Engineer: The target is the NIF system FeS cluster assembly NifU N-terminal domain-containing protein from the Microgenomates group.

Target sequence: MSDLYQAVLLDELKHPQHKQSLPDPDSVARAVNVSCGDDLTVYLKFSSDQTILDIGWQGNGCAIAQVTMSLLSAHIQGKRVKDVMALTQSDLENLIGIKQISLGRVKCLMLGLEAVQRAIQKTKK

Starting antibody Fv, numbered sequentially along each chain: VH: EVQLQQSGPELVKPGASVKMSCKASGYAFEFSSTHWVKQKPGQGLEWIGFIDNYSGNPKYNEKFKGKATLTSDKSSSTAYMELSSLTSKDSAVYYCARDDGFTGVLPYWGQGTTLTVSS VL: DVLMTQTPLSLPVSLGDQASISCRSSQSLVDNRGNNYLEWYLQKPGQSPKLLIYKGSNRASGVPDRFSGSGSGTDFTLKISRVEAEDLGVYYCFQVMQYPYTFGGGTKLEIK

Computed backbone of the complex, before any changes:
């Protein structure tokens, strides 16, 4: 991994996007990685046409979990709920620019998407 | 370039505790975990656990729970291992190693800290 | 715990020989994407271990192409096509599939 690429990820870690709660969210969900103590809470607001109007998040986790949640939050704002539910591990690997994630880091990578998808699923019932 | 410098050799009495350090230089300390590995003289390698250098959350091999305590200090780029209730079975070389933060491999190793527990 | 069994324990060779080292795990190390969570390390006398191979077959940066890893699931092999003096030492396999991570018992590559 190049020095420039590491610097970009470090800058994201120091200046995370949407890392805050939302006033009056439509849905809130939490995802936890019990094996390492990581957790993230996601706050969502939806538009009437089932798009992500606004997103906030808080929590603790490894650097990969933090950076991935930050980039994911920016990526999914304005996206349709169906498209967000269809996101995969490969999509997140592409988002952060890393193709070979260790098995132990996959849980860190996926934690934020799990919380987002749970928050979406809560509103469908 | 990433380099890991471990603290010097330790000679301690049974029942004591020791805290050893592993100072990293280079980029992205926060995107890594510091792993600790034990090697008794003339024997193989045994994984103790790791600490995530950003969150400070440790993961232990069950065999070392209660024996080892892992901590990390982001401001000094230094990871620590404390070994408690020492016996002669704890005499070994202890390595720290840094993963690359993504692939889970250990490309960077410290020089080792020799611990001798004698009465 | 995943038991890692290396054979042989000692492998005497002449310089220029091909060497082959086996590592067997008590549980599968392959995931549903085909990734093998198996690494190989060399520890030269008086030195710390050095990474040679990751994910079963990928050479680490700076590792000569005379080193190759193969195998999948539970059975893995490290081959050295032409042994050089700098290759002497103890080779360890290491699994990172599940906690606790575990090393094989080691294989000492030494001159006949």
């Amino acid at each position: 991994m190049s020095d420039l690429y590491q610097a970009v990820l470090l800058d994201e870690l120091k200046h995370p996007q949407h890392k805050q709660s939302l006033p009056d969210p439509d849905s809130v969900a939490r995802a936890v990685n019990v094996s390492c103590g990581d957790d993230l809470t996601v706050y969502l607001k939806f538009s009437s046409d089932q798009t992500i109007l606004d997103i906030g998040w808080q929590g603790n986790g490894c650097a990969i979990a933090q950076v991935t949640m930050s980039l994911l939050s920016a990526h999914i704002q304005g996206k349709r709920v169906k498209d967000v539910m269809a996101l995969t591990q490969s999509d997140l690997e592409n988002l952060i620019g890393i193709k070979q994630i260790s098995l132990g880091r996959v849980k860190c990578l996926m934690l934020g998407l799990e919380a987002v998808q749970r928050a979406i699923q809560k509103t469908k019932k | 370039e990433v380099q890991l410098q471990q603290s010097g050799p330790e000679l301690v009495k049974p029942g004591a505790s020791v805290k050893m350090s592993c100072k990293a230089s280079g980029y992205a300390f926060e995107f890594s975990s510091t792993h600790w590995v034990k090697q008794k003289p003339g024997q193989g390698l045994e994984w103790i656990g790791f600490i995530d250098n950003y969150s400070g959350n440790p993961k232990y091999n069950e065999k070392f729970k209660g024996k080892a305590t892992l901590t990390s200090d982001k401001s000094s780029s230094t990871a620590y291992m404390e070994l408690s209730s020492l016996t002669s079975k704890d005499s070994a070389v202890y390595y720290c190693a840094r993963d690359d933060g993504f692939t889970g491999v250990l490309p960077y190793w410290g020089q080792g800290t020799t611990l001798t527990v004698s009465s | 715990d995943v038991l890692m069994t290396q054979t042989p324990l000692s492998l005497p060779v002449s310089l220029g020989d091909q060497a082959s080292i086996s590592c067997r795990s008590s549980q599968s190390l392959v995931d549903n994407r085909g990734n093998n969570y198996l690494e190989w390390y060399l520890q030269k006398p008086g030195q710390s271990p050095k990474l040679l191979i990751y994910k079963g077959s990928n050479r680490a940066s700076g590792v000569p192409d005379r080193f190759s890893g193969s195998g999948s699931g539970t059975d893995f092999t490290l081959k050295i096509s032409r042994v050089e003096a700098e290759d002497l030492g103890v080779y360890y396999c290491f699994q990172v599939m599940q906690y606790p991570y575990t090393f094989g018992g080691g294989t000492k590559l030494e001159i006949k």

All structures and binding effects here are predictions, not measurements.

Does heavy D52W/light Y37F weaken or strengthen predicted association?

Analyst: It weakens it greatly. Heavy Asp52 sits against target Cys62 and salt-bridges Arg105, while light Tyr37 meets target Leu103. Tryptophan may be too bulky, but the variant cannot be placed reliably, so the cause is uncertain. The starting design remains the incumbent.

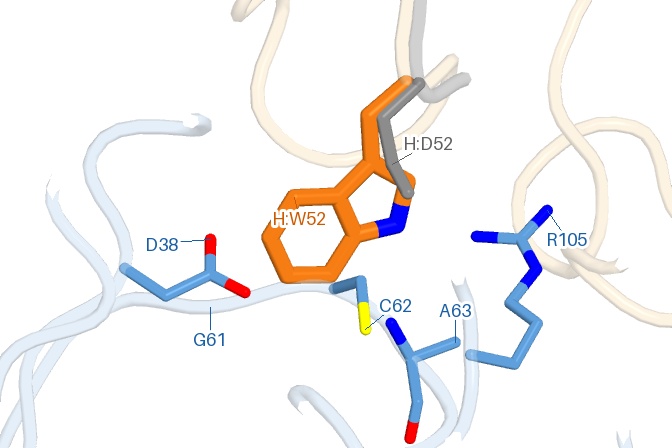
Heavy D52W overlaid on the earlier pose, with the old side chain gray, the new orange, and target residues including Cys62 and Arg105 blue. Here and below, any dashes link polar atoms that lie close in one sampled model; some don't hold up in repeat predictions, and the text doesn't count them.

Engineer: How does heavy N57Y/light R33K affect affinity?

Analyst: No discernible effect is predicted, so the incumbent stays. Heavy Tyr57 trades a hydrogen bond to the target's Cys36 backbone for packing along Ser35, Cys36 and Gly37. Light Lys33 loses arginine's salt bridge to target Glu93, and heavy Phe102 leaves target Ile101. Gains and losses may cancel.

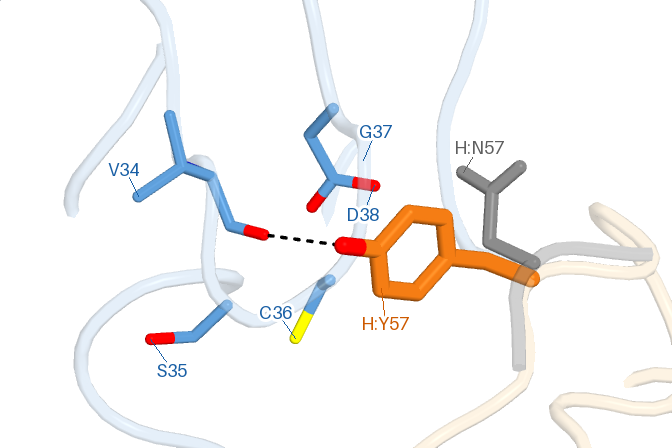
Heavy N57Y beside target Ser35, Cys36 and Gly37.

Engineer: Is heavy E30D/light R33E likely to gain or lose affinity?

Analyst: It is predicted to lose affinity and is dropped. Heavy Glu30 only grazes the target, whereas light Arg33 pairs with target Glu93. Reversing that charge could cause repulsion, though there is no dependable pose to confirm it.

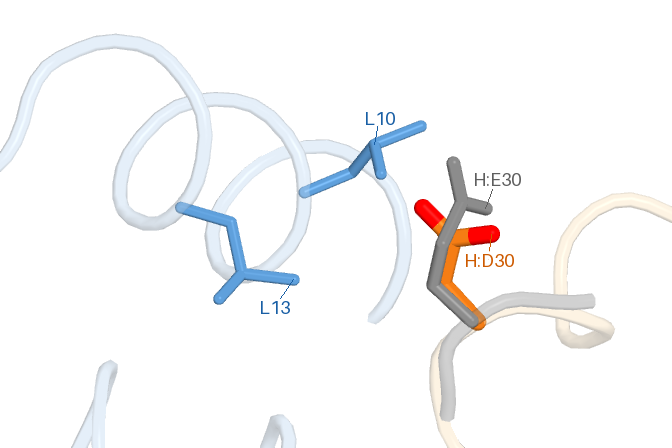
Heavy E30D near target Leu10 and Leu13.

Engineer: Does heavy Y27D/heavy Y54F/light M97L enhance binding?

Analyst: No, it reduces modelled binding, and the incumbent stands. Heavy Asp27 gives up tyrosine's contact with target Gln6. Heavy Phe54, lacking the hydroxyl, keeps target Leu13, Ala63 and Gln66 but loses Cys62, and heavy Phe102 loses target Ile101. Light Leu97 still meets target Leu103. Thinner heavy-chain packing is a plausible cause.

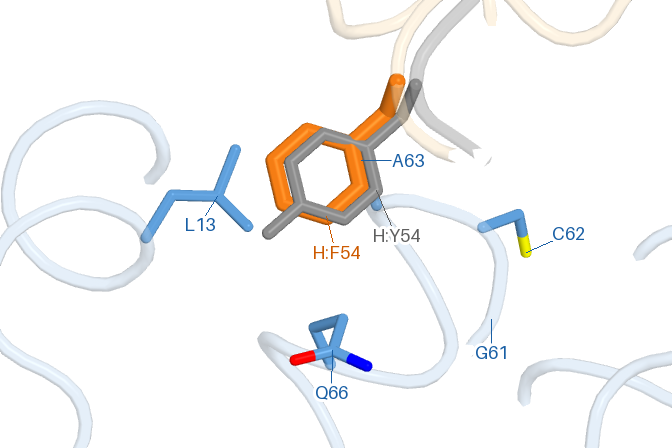
Heavy Y54F with target Leu13, Cys62, Ala63 and Gln66.

Engineer: What is the expected effect of heavy F31L/D52E?

Analyst: It is expected to enhance binding and becomes the incumbent. The smaller heavy Leu31 keeps target Leu9 and Leu10 and adds Gln6, but releases Leu13, Ala63, Ile64 and Val67. The longer heavy Glu52 stays against target Cys62 and hydrogen-bonds to the Ala63 backbone. Heavy Phe102 exchanges target Ile101 for Ala63 and Arg105. Yet target Arg105 loses its salt bridges to heavy positions 52 and 99 and its hydrogen bond to heavy Gly101, so the contacts do not readily explain the gain.

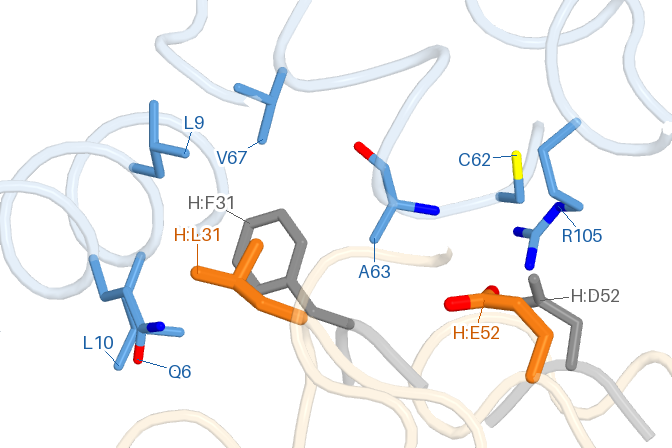
Heavy F31L/D52E with target Gln6, Leu9, Leu10, Cys62, Ala63 and Arg105.

Engineer: Does heavy S33T/F102W weaken or strengthen association?

Analyst: It strengthens predicted association, and both mutations carry forward. Heavy Thr33 preserves serine's hydrogen bond to target Arg105. Heavy Trp102 retains phenylalanine's packing and backbone hydrogen bonds to target Ser102, while also reaching target Ile98 and Ile101. The larger ring may fill this hydrophobic patch better, though threonine could also contribute.

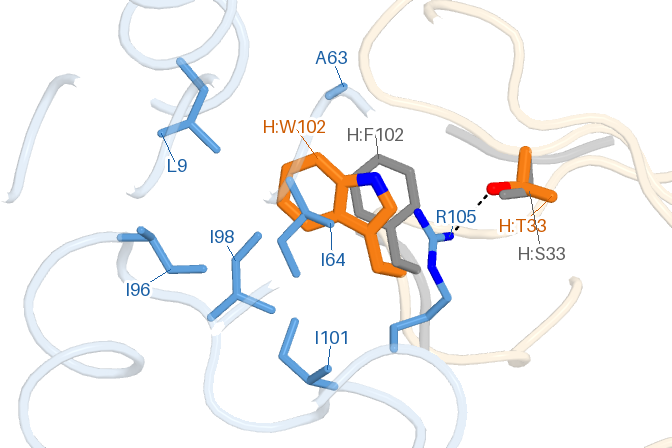
Heavy S33T/F102W with target Ile64, Ile98, Ile101 and Arg105.

Engineer: Evaluate the effect of heavy Y27P/light D31V/light Y99V on affinity.

Analyst: Computed affinity decreases sharply, so the incumbent stays. Heavy Pro27 scarcely reaches target Gln6, and light Val99 loses tyrosine's contact with target Gly104. Light Val31 settles against target Leu103 and heavy Trp102 adds target Leu9, apparently too little to offset removing both aromatic rings.

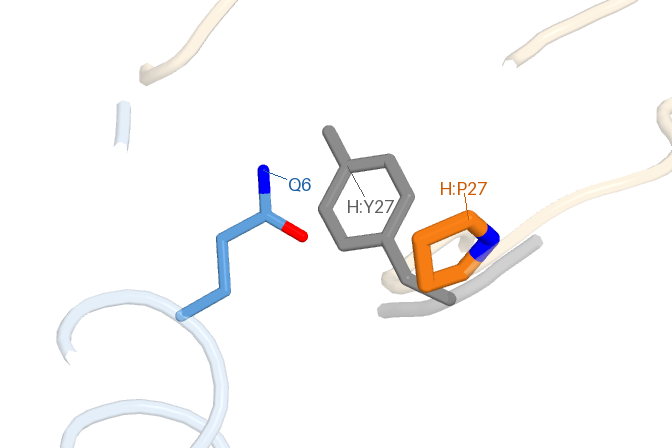
Heavy Y27P beside target Gln6.

Engineer: Is light K55L/M97A likely to gain or lose affinity?

Analyst: Likely neither; predicted affinity holds, and the variant is not adopted. Light Leu55 rests against target Gln100 as lysine does, suggesting the charge is dispensable. The short light Ala97 nearly loses target Leu103, while light Tyr37 gains a possibly compensating hydrogen bond to the target's Ile101 backbone.

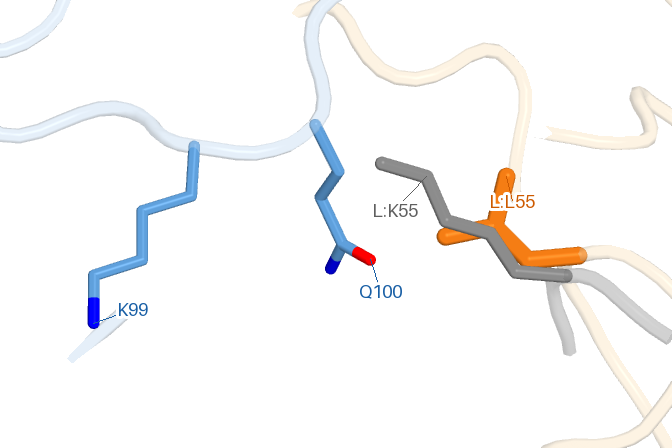
Light K55L near target Lys99 and Gln100.

Engineer: Does heavy N57T/heavy G104D/light K55L enhance binding?

Analyst: Yes, it enhances predicted binding and becomes the incumbent. Where glycine only brushes target Ser102, heavy Asp104 packs against it, hydrogen-bonds to it and salt-bridges target Arg105. Heavy Phe50 also meets that arginine. Heavy Thr57 replaces a hydrogen bond to target Cys36 with packing, and light Leu55 keeps target Gln100. The new charge pair is the likeliest contributor, although it is not isolated.

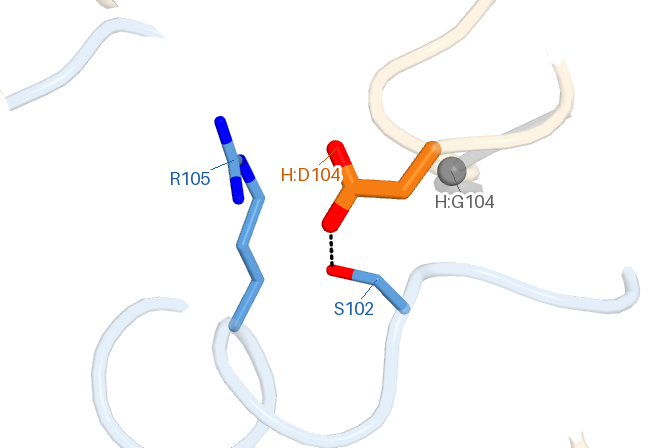
Heavy G104D with target Ser102 and Arg105.

Engineer: What should I expect from heavy F50Q/W102S?

Analyst: It is expected to diminish binding greatly and is discarded. Heavy Gln50 loses the ring's contact with target Arg105. Heavy Ser102 keeps its backbone hydrogen bonds and target Ile98, but sheds target Leu9, Ala63, Ile64 and Arg105. New polar contacts, including a salt bridge from heavy Asp99 to target Arg105, seem unable to replace the aromatic packing.

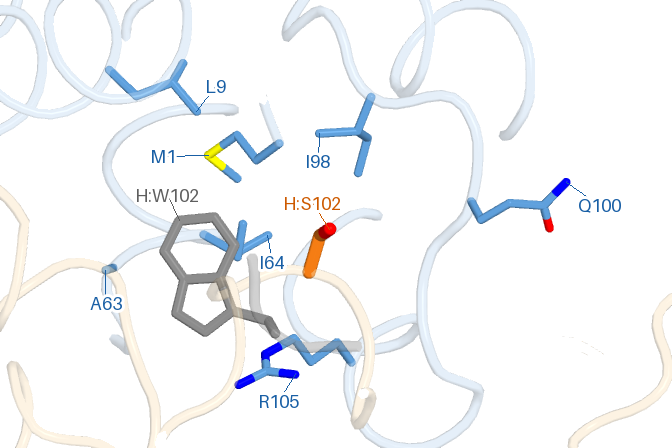
Heavy W102S with target Leu9, Ala63, Ile64, Ile98 and Arg105.

Engineer: Does heavy G56D/light G56A/light M97A weaken or strengthen association?

Analyst: It does neither in the prediction, leaving the incumbent in place. Neither chain's position 56 engages the target steadily, before or after. Light Ala97 largely withdraws from target Leu103, and heavy Thr57 leaves target Cys36, suggesting these contacts matter little.

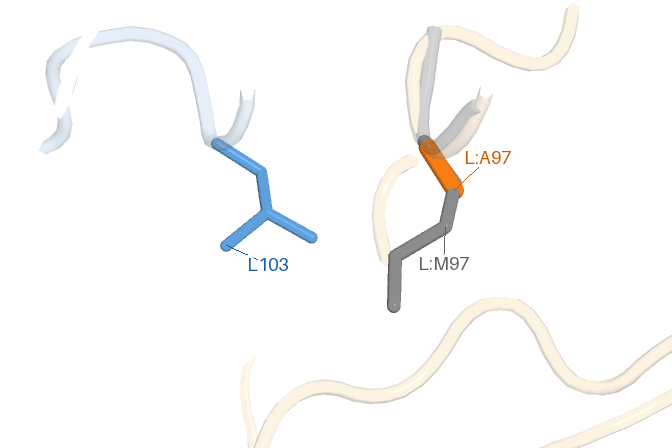
Light M97A beside target Leu103.

Engineer: How does heavy A28D/D104N affect affinity?

Analyst: Predicted affinity decreases steeply, so neither mutation is kept. Neutral heavy Asn104 hydrogen-bonds to target Ser102 and Arg105 but loses the salt bridge, which heavy Asp99 forms instead. Heavy Asp28 presses a charge against hydrophobic target Leu10, which alanine only skims. Either mutation could be responsible.

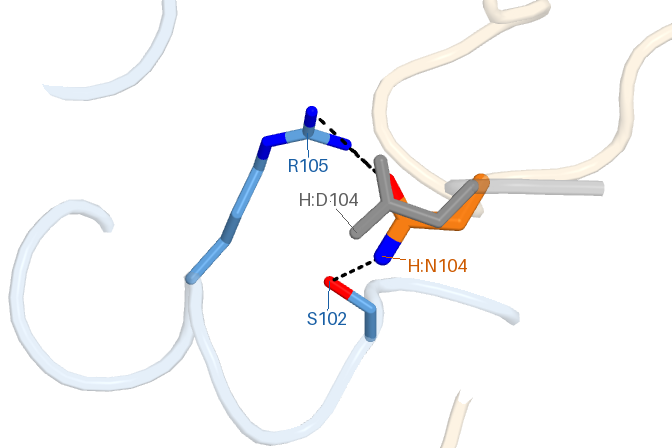
Heavy D104N with target Ser102 and Arg105.

Engineer: Is heavy W102L/light M97F likely to gain or lose affinity?

Analyst: A loss is predicted, and the incumbent stands. Of tryptophan's packing partners, heavy Leu102 retains only target Ile64, and its hydrogen bonding to target Ser102 is reduced. Heavy Phe50 and Thr57 lose target Arg105 and Cys36, respectively. Light Phe97 maintains contact with target Leu103, so the likelier problem is leucine underfilling the patch.

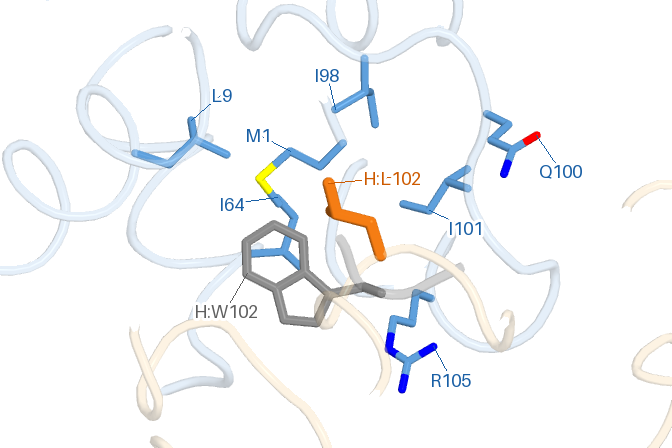
Heavy W102L with target Leu9, Ile64, Ile98 and Arg105.

Engineer: Does heavy T57N/W102F enhance binding?

Analyst: No, modelled binding is essentially unaltered, and the incumbent stays. Heavy Asn57 regains its hydrogen bond to the target's Cys36 backbone. Heavy Phe102 loses target Leu9 and Ile98 but holds Ala63, Ile64, Arg105 and the backbone pairing with Ser102. Phenylalanine may suffice here, or asparagine may compensate.

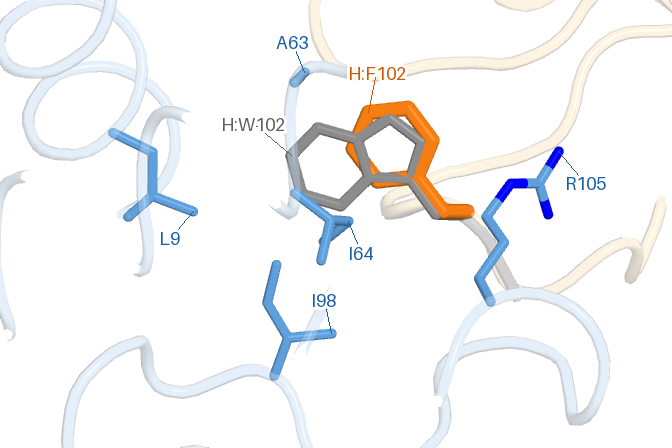
Heavy W102F with target Leu9, Ala63, Ile64, Ile98 and Arg105.

Engineer: Which design is best overall?

Analyst: The incumbent, with heavy F31L/S33T/D52E/N57T/F102W/G104D and light K55L. It is predicted to bind far better than the start, with a confidently modelled interface.

Final sequence: VH: EVQLQQSGPELVKPGASVKMSCKASGYAFELSTTHWVKQKPGQGLEWIGFIENYSGTPKYNEKFKGKATLTSDKSSSTAYMELSSLTSKDSAVYYCARDDGWTDVLPYWGQGTTLTVSS VL: DVLMTQTPLSLPVSLGDQASISCRSSQSLVDNRGNNYLEWYLQKPGQSPKLLIYLGSNRASGVPDRFSGSGSGTDFTLKISRVEAEDLGVYYCFQVMQYPYTFGGGTKLEIK

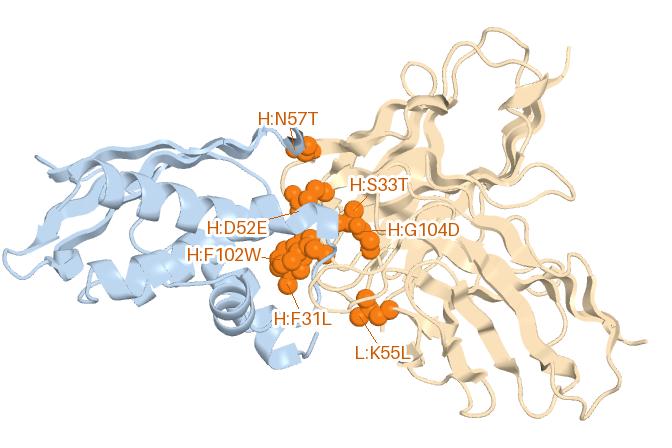
The whole final complex, with the target pale blue, the binder pale orange and side chains differing from the start as orange spheres.

Engineer: What does this target want from a binder?

Analyst: The predictions favor an aromatic ring at heavy 102 against target Ala63, Ile64 and Arg105, its backbone paired with target Ser102. Around target Arg105, they favor aspartate at heavy 104, phenylalanine at heavy 50 and a small hydroxyl side chain at heavy 33. Heavy Leu31 and Glu52 are favored as a pair. Heavy 57 and light 55 and 97 appear more tolerant.

Because the mutations come in groups, the warnings are inferences: avoid small or aliphatic residues at heavy 102, great bulk at heavy 52, neutralizing heavy 104, acids facing target Glu93 or pressed from heavy 28 onto target Leu10, and removing the tyrosines at heavy 27 and light 99.